The binder in this study covered a patch of the Pantoea oxalurate catabolism protein HpxZ formed by the end of a helix, the loop that follows it and neighbouring loops. The surface mixes exposed hydrophobic side chains with charged residues and accessible backbone. No experiments were involved: every structure and every effect on binding described here is a computational prediction.

Target sequence: MIFEEINIPTVISEVTSAFNRYQEALEKNDIAVLDELFWHDSRTVRFGINENLYGIEQIRQFRRVRLSNQSDRILYNTIINTFGYNYAVCCTEFTQRKIENTGRQQQTWVKMPFGWRIVAAQVSLINY

Starting binder, a 64-residue miniprotein: MDERLFAQLSPEQQIAVRANRASIKRIKDLDRRKAIALKVAEKYGLDPGDGIFESVLIQVILER

A model of the two together, with the target as the first chain:
Amino acid sequence: MIFEEINIPTVISEVTSAFNRYQEALEKNDIAVLDELFWHDSRTVRFGINENLYGIEQIRQFRRVRLSNQSDRILYNTIINTFGYNYAVCCTEFTQRKIENTGRQQQTWVKMPFGWRIVAAQVSLINY
Amino acid sequence: MDERLFAQLSPEQQIAVRANRASIKRIKDLDRRKAIALKVAEKYGLDPGDGIFESVLIQVILER
Repeated sequence: MIFEEINIPTVISEVTSAFNRYQEALEKNDIAVLDELFWHDSRTVRFGINENLYGIEQIRQFRRVRLSNQSDRILYNTIINTFGYNYAVCCTEFTQRKIENTGRQQQTWVKMPFGWRIVAAQVSLINY
Repeated sequence: MDERLFAQLSPEQQIAVRANRASIKRIKDLDRRKAIALKVAEKYGLDPGDGIFESVLIQVILER
């Protein structure tokens, strides 16, 4: 591992922009942008609070039939780390109106030829 | 349908699911299934965005 390539300012800026674009899409329930920002591949994984989604097709189907949105999430303690020019991990805590326990989002981002994409995502709740 | 999630539903939520599952399954179009699931929740005075209830409703919508 080359330590000079951890959290390079320009790479942090790129990933922060992609992360914020995803969070804005959640707020606006912009399904097209949410789909764009996930890696369109059978190897993409999303573990939700109550579901495991393997591949982009399951993620798309879930978003199509989802009955609620996440427009009221408030993020706390967001941490973005980049390793080299093409790999990032984004972590954040959140609250949401109908969820009493603190939530956590973790996303692994990879820079593809066409931009930054989420290749793995997890959402969980803290059990106190 | 995941029976462990179903078992965590309130009695009223369980009734809503049991009473409407077959009717939803007969519909082939997923957008229509979703619309009916939302109407079912409204009929029973339930919140379809309630975490576990939403998860069970999504499973019903996606049943083949």

The binder approached mainly with its third and fourth helices and the loop between them. Its nonpolar side chains met the target's Q61, F62, R64, V65 and L67, while its polar ones reached the target's N50, R64, K98 and the stretch from R66 to S68. Each mutant was built from the best design so far, called the baseline, and compared with it. All substitutions were in the binder.

The first mutant combined P48->I, I52->Q and E54->F. Loop residue P48 had rested on target L67, and in helix 4, I52 had grazed target N50. E54, in the same helix, had hydrogen-bonded to target S68 and to the backbone of L67 and S68. The mutant's affinity was estimated to be far below the baseline's. No reliable bound arrangement emerged. Phenylalanine cannot make glutamate's hydrogen bonds, a plausible cause, though the other substitutions may have contributed.

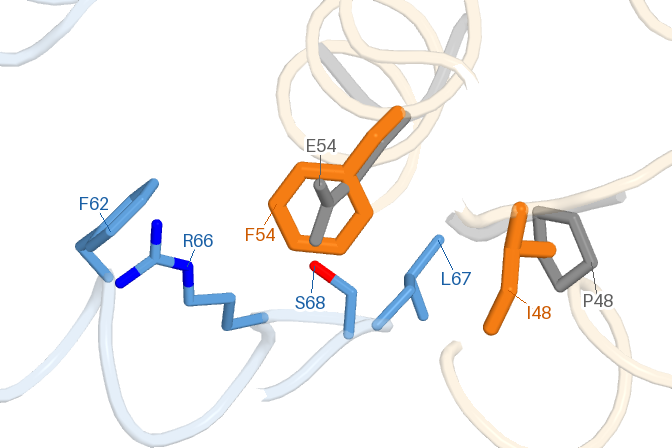
E54->F and P48->I laid onto the baseline's pose near target R66, L67 and S68, with old side chains gray, new ones orange and target residues blue. Each close-up shows one of several predicted models, with close polar atoms joined by dashes; a bond that most other predictions lack is treated as absent in the text.

Next came L38->M, E54->F and L57->I. The two leucines, in helices 3 and 4, had both leaned on target L67, beside the hydrogen bonds of E54. Against the baseline, this mutant likely lost on binding by a wide margin. Again the model could not place the binder with confidence. All three substitutions altered the surroundings of target L67, so the blame could not be divided.

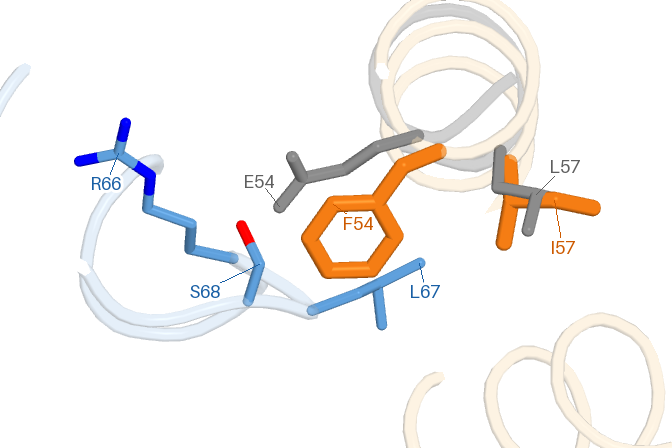
E54->F and L57->I laid onto the baseline's pose beside target R66, L67 and S68.

N20->F changed a helix 2 residue that had no consistent contact with the target. Following this substitution, the target was predicted to be bound far better, and the mutant became the baseline. F20 did not reach the target either, and the only addition was packing between binder E54 and target S68. The contacts hardly explain so large a gain, though phenylalanine may have steadied the binder's own fold.

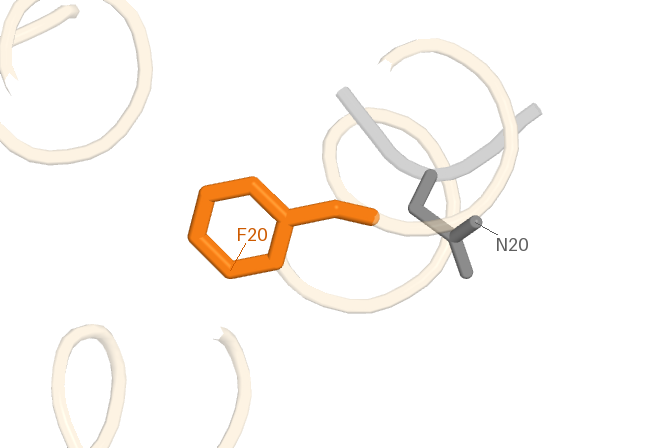
N20->F, with no target residue close enough to be drawn.

G49->Q and G51->P replaced two glycines in the loop before helix 4, which had brushed target S68 and N50, respectively. The pair left the binder's modelled hold tighter, and both were carried forward. Q49 now lay against target S68, P51 lightly touched target N50, K98 and I99, and L5 in the binder's first helix met target N50. Glycine is flexible, so the replacements may have reduced the cost of ordering the loop on binding.

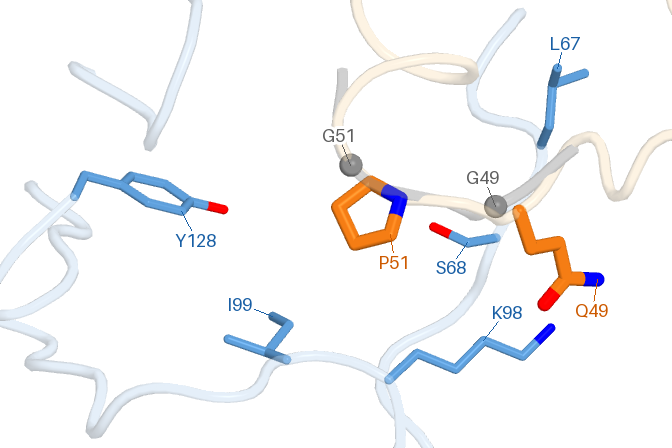
G49->Q and G51->P near target L67, S68, K98 and I99.

S55->W and I58->V were then made together in helix 4. S55 had touched and hydrogen-bonded to target N50, while I58 had sat against target F62, V65 and R66. The combination was computed to weaken binding greatly. W55 stayed against target N50, bonding to its backbone, but V58 only skimmed its three partners. A bulkier residue at one position and a shorter one at the other may have seated the helix poorly.

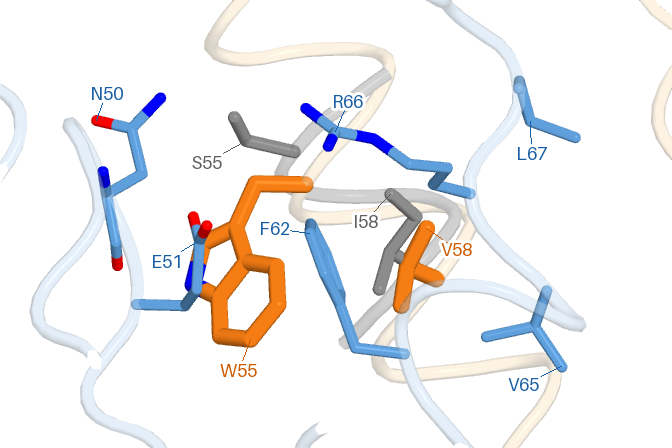
I58->V and S55->W beside target N50, F62, V65 and R66.

S55->W was also tested alone, removing the small serine that bonded to target N50. With it, the binder was expected to grip the target far worse. The tryptophan bonded to the backbone of target N50 and spread across N50, E51 and F62, but binder L5 lost target N50 and binder I58 lost target R66. In this setting, the large ring apparently made its contacts at the expense of others.

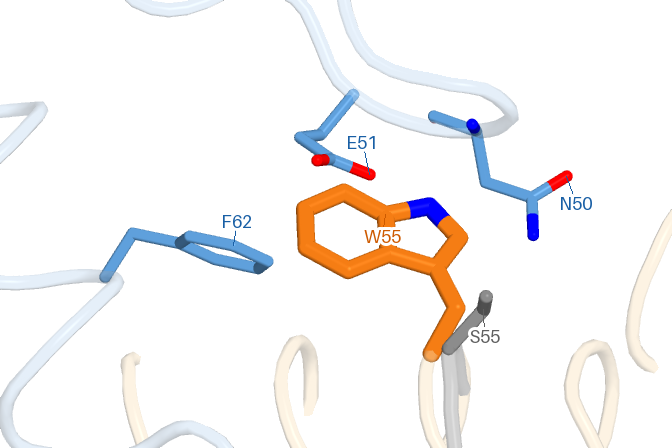
S55->W among target N50, E51 and F62.

D47->N neutralized a loop aspartate that had formed a salt bridge with target K98. This variant's affinity was estimated to be lower than the baseline's. N47 kept only a glancing contact with the lysine. Because asparagine is nearly the same size as aspartate, the missing negative charge was the likely reason.

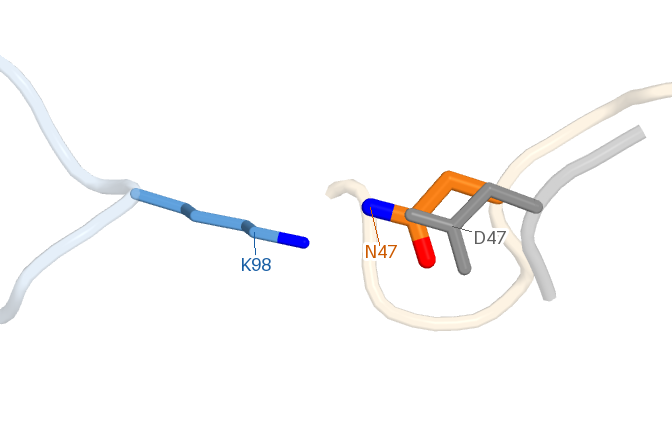
D47->N next to target K98.

Another mutant paired I15->L, in helix 2 away from the interface, with I58->V, at the contact with target F62, V65 and R66. It likely tied with the baseline on binding and was not kept. L15 remained clear of the target, and V58 packed against target F62 alone, suggesting that the other two contacts were dispensable here.

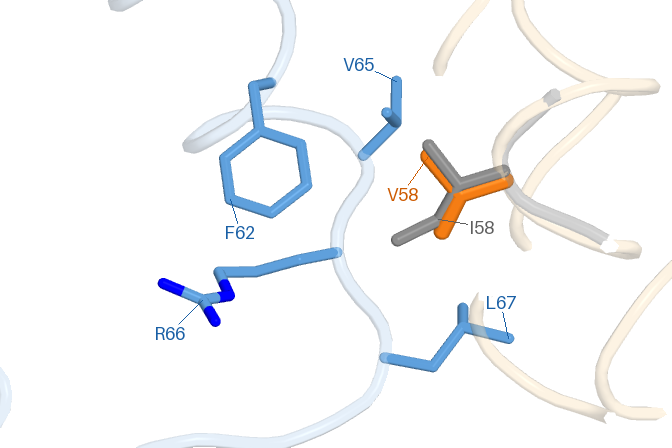
I58->V facing target F62, V65, R66 and L67.

I52->P and Q59->N altered two helix 4 residues that had each just reached target N50. After these substitutions, the target was predicted to be bound about as well as before, so the baseline stood. P52 still grazed target N50, N59 had no lasting contact, and binder D50 gained a salt bridge with target K98. Proline was probably tolerated because it sat at the start of the helix, where its missing backbone NH costs little.

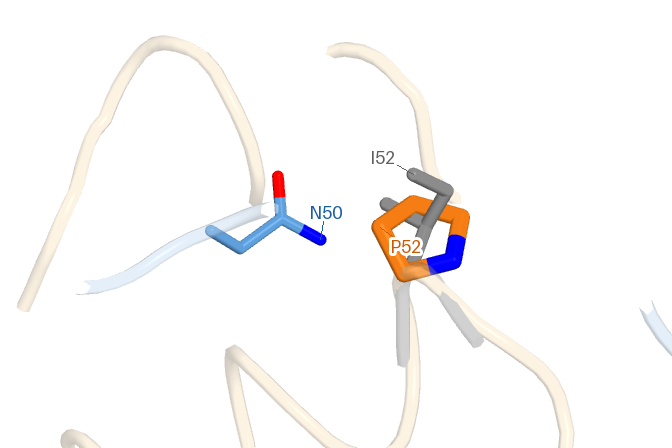
I52->P near target N50.

I15->L was next combined with S55->W, joining a position outside the interface to the serine that bonded with target N50. This left the computed hold on the target far looser. The contacts repeated those of S55->W alone: the ring covered target N50, E51 and F62, while binder L5 and I58 lost target N50 and R66. L15 made no contact and evidently offered no rescue.

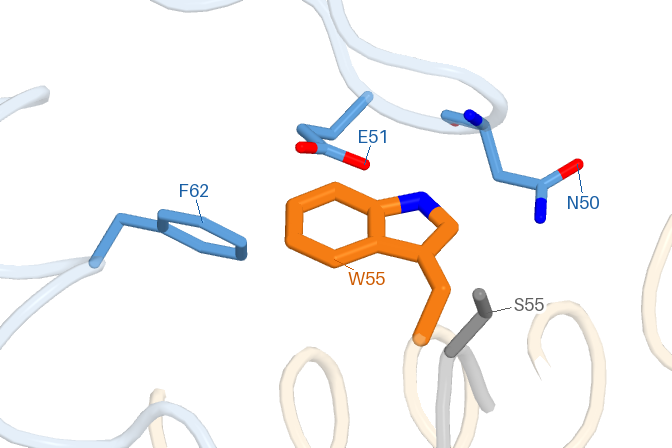
S55->W against target N50, E51 and F62.

P51->Y and I61->L replaced the loop proline, which lay lightly against target N50, K98 and I99, and a helix 4 isoleucine that rested on target V65. Together they weakened predicted binding. Y51 reached target I49 and L125 and L61 still met target V65, but binder I58 lost target R66. The tyrosine's new contacts may not have repaid the loss of proline's rigidity, although I61->L could also have been responsible.

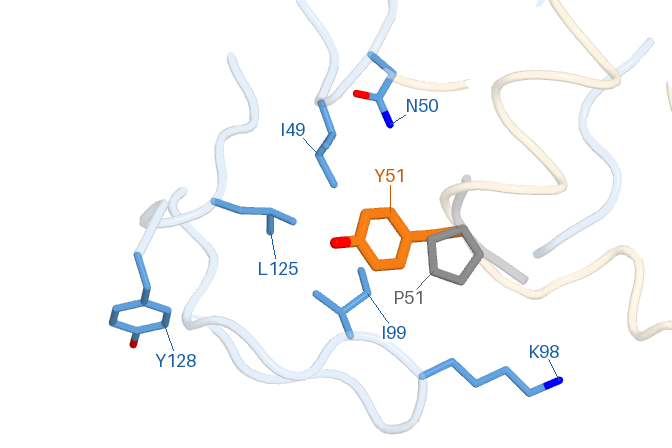
P51->Y near target I49, K98, I99 and L125.

I58->V on its own trimmed one carbon from the side chain touching target F62, V65 and R66. With it, the binder gripped the target about the same in the model, and the baseline was unchanged. V58 retained target F62 and V65, and binder Q49 gained a hydrogen bond to the backbone of target L67. Either branched hydrophobic residue seemed adequate in this setting.

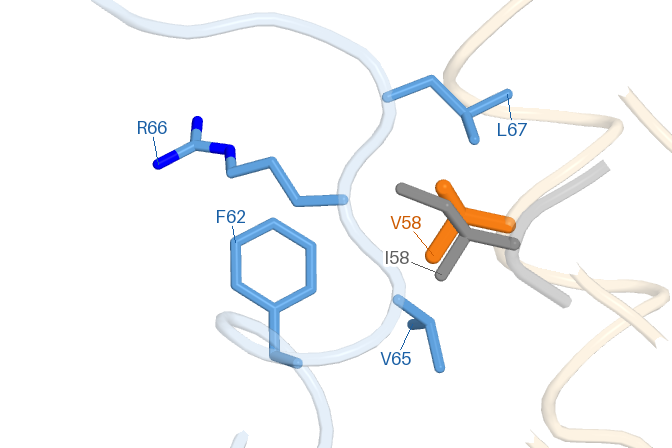
I58->V alongside target F62, V65, R66 and L67.

I15->L, S55->W and I58->V were then combined, changing the remote helix 2 position, the serine at target N50 and the isoleucine over target F62, V65 and R66. Affinity was estimated to be lower than the baseline's. W55 now packed against target I49 and N50, and V58 against target F62, but binder E54 lost its hydrogen bonds to target S68. Accommodating the ring may have disturbed the neighbouring glutamate.

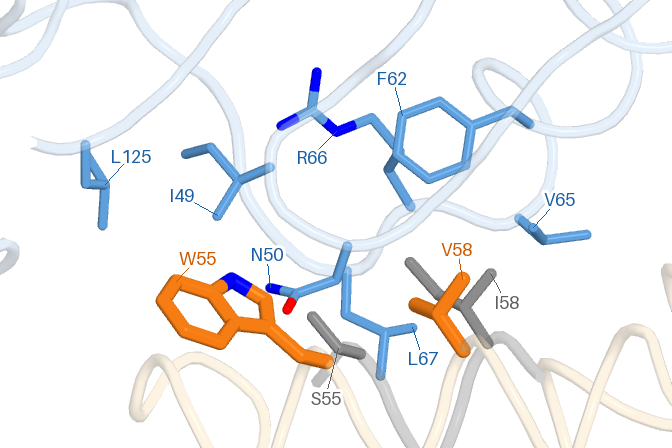
I58->V and S55->W near target I49, N50, F62 and L125.

A related mutant carried I52->P, S55->W and I58->V. The first two of the old residues had faced target N50, and the third had met target F62, V65 and R66. Against the baseline it likely won on binding, and all three substitutions were carried forward.

P52 had no steady target contact, W55 lay against target I49, N50 and L125, and V58 met target F62. Binder D50 formed a salt bridge with target K98, and E54 kept its hydrogen bonds. Since S55->W with I58->V had fared far worse without P52, the proline may have shaped the start of helix 4 so that the tryptophan could reach a hydrophobic patch without upsetting its neighbours.

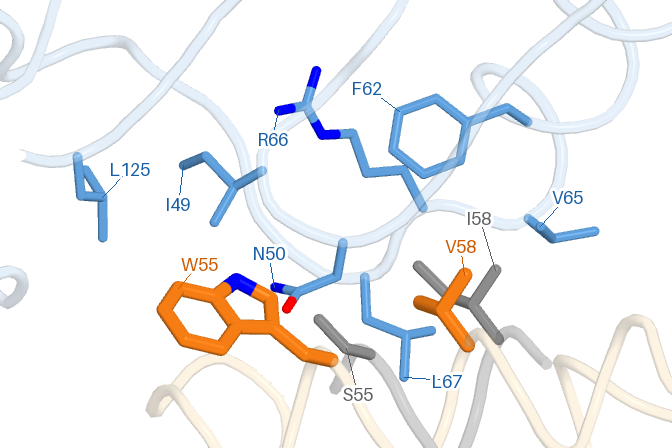
I58->V and S55->W with target I49, N50, F62 and L125.

E54->R, L57->D and L62->I changed three helix 4 residues: the glutamate bonded to target L67 and S68, a leucine on target L67 and another on target V65. The target was predicted to be bound far worse. No dependable complex was found. Arginine donates hydrogen bonds where glutamate accepted them, and aspartate puts a charge against a nonpolar side chain, so either could have disrupted the fit.

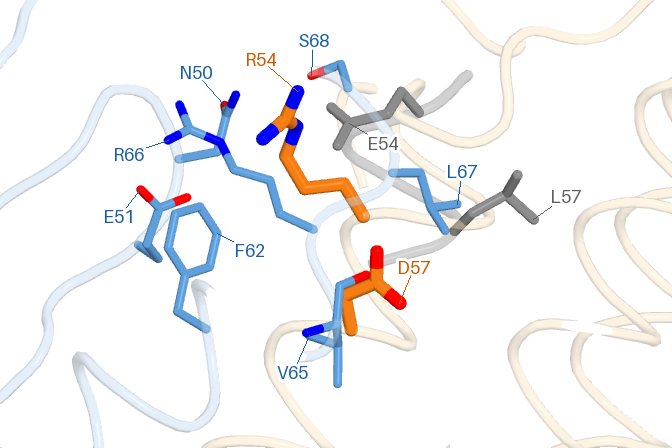
E54->R and L57->D laid onto the baseline's pose near target R66, L67 and S68.

K34->M and L57->F came next. K34, in helix 3, had hydrogen-bonded to the backbone of target R64 and R66 while lying across V65 and L67, and L57 had touched target L67. The pair left the modelled hold far looser. Both new residues preserved the packing, but the hydrogen bonds vanished and binder L38 lost target L67. Methionine lacks the amino group that suits carbonyls at a helix end, and the larger phenylalanine may also have crowded L38.

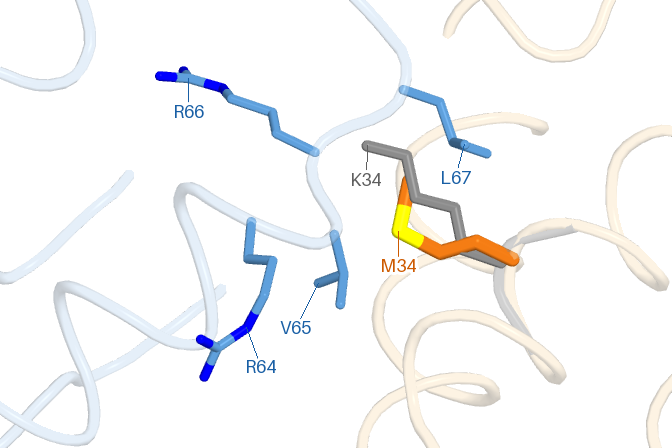
K34->M beside target R64, V65, R66 and L67.

E54->Q kept the shape of the residue bonded to target L67 and S68 but removed its charge. This weakened computed binding. Q54 still packed against both, and binder V58 gained contact with target L67, yet the hydrogen bonds were gone. This single substitution suggested that the loop favors a carboxylate, whose two oxygens can both accept hydrogen bonds.

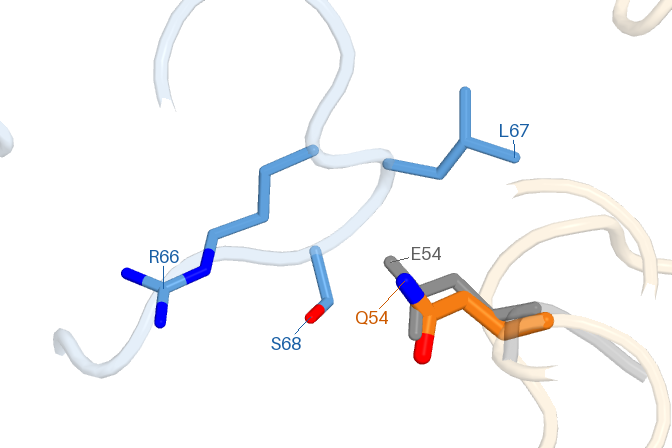
E54->Q facing target R66, L67 and S68.

P51->L and V58->I replaced the proline now resting on target K98 and the valine on target F62. With them, the binder was expected to grip the target far worse. L51 met target I99, I58 touched target F62 and R66, and binder Q49 and L62 gained contacts, while binder L5 lost target N50. The contacts alone do not explain the drop. The loop may have needed its proline, or isoleucine may have fitted poorly alongside W55.

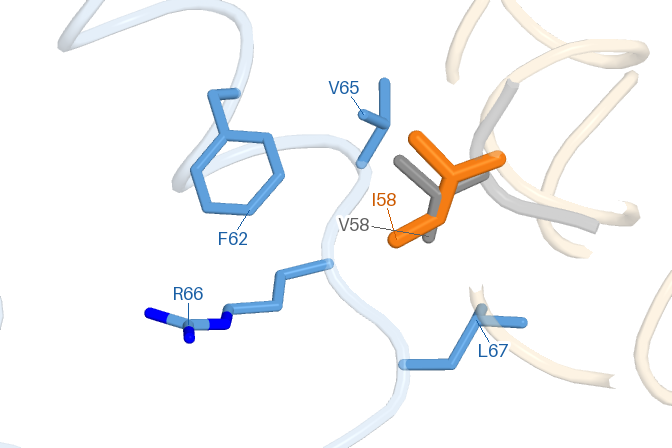
V58->I near target F62, V65, R66 and L67.

D50->N, E54->N and V58->Y altered the aspartate paired with target K98, the glutamate bonded to target L67 and S68, and the valine on target F62. Affinity was estimated to be far lower than the baseline's. The binder's position on the target became uncertain. Two negative charges disappeared and a large ring replaced a compact side chain, and any of these could have mattered.

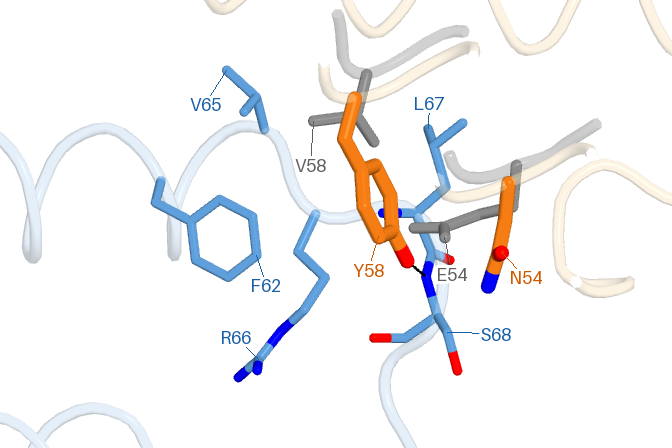
V58->Y and E54->N laid onto the baseline's pose near target F62, V65, L67 and S68.

The best design overall carried N20->F, G49->Q, G51->P, I52->P, S55->W and I58->V. It was predicted to bind far better than the starting design, with a confidently modelled interface.

Final binder: MDERLFAQLSPEQQIAVRAFRASIKRIKDLDRRKAIALKVAEKYGLDPQDPPFEWVLVQVILER

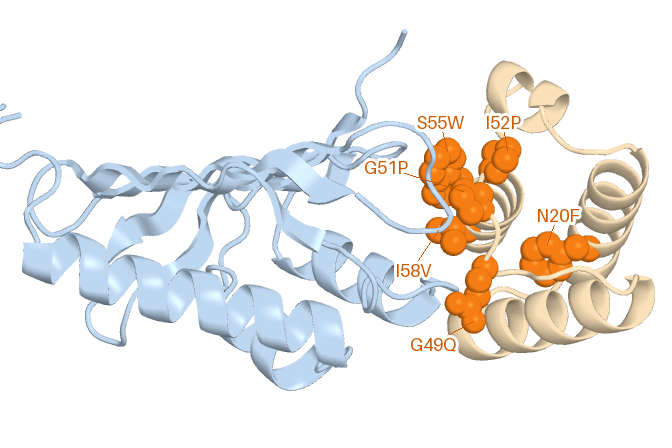
The whole final complex, with the target pale blue, the binder pale orange and side chains that differ from the start shown as orange spheres.

The predictions favored a binder that satisfied the backbone around the end of the target's helix. That meant glutamate at binder position 54 for target L67 and S68 and, less cleanly isolated, lysine at 34 for target R64 and R66. They also favored aspartate at 47 opposite target K98. Binder D50 joined that pairing and D31 paired with target R64, though neither was tested alone. Binder L30, L38, L57, I61 and L62 supplied aliphatic cover for target V65 and L67, with a compact branched residue at 58 on target F62.

The modelled gains came from phenylalanine at binder position 20, outside the interface, from glutamine and proline together at 49 and 51, and from tryptophan at 55 against target I49, N50 and L125, which paid off only in company with P52 and V58. The predictions argued against neutralizing D47 or E54, replacing P51 with a larger residue, trading backbone hydrogen bonds for nonpolar contact, or adding bulk at 55 without the neighbouring changes that seemed to accommodate it.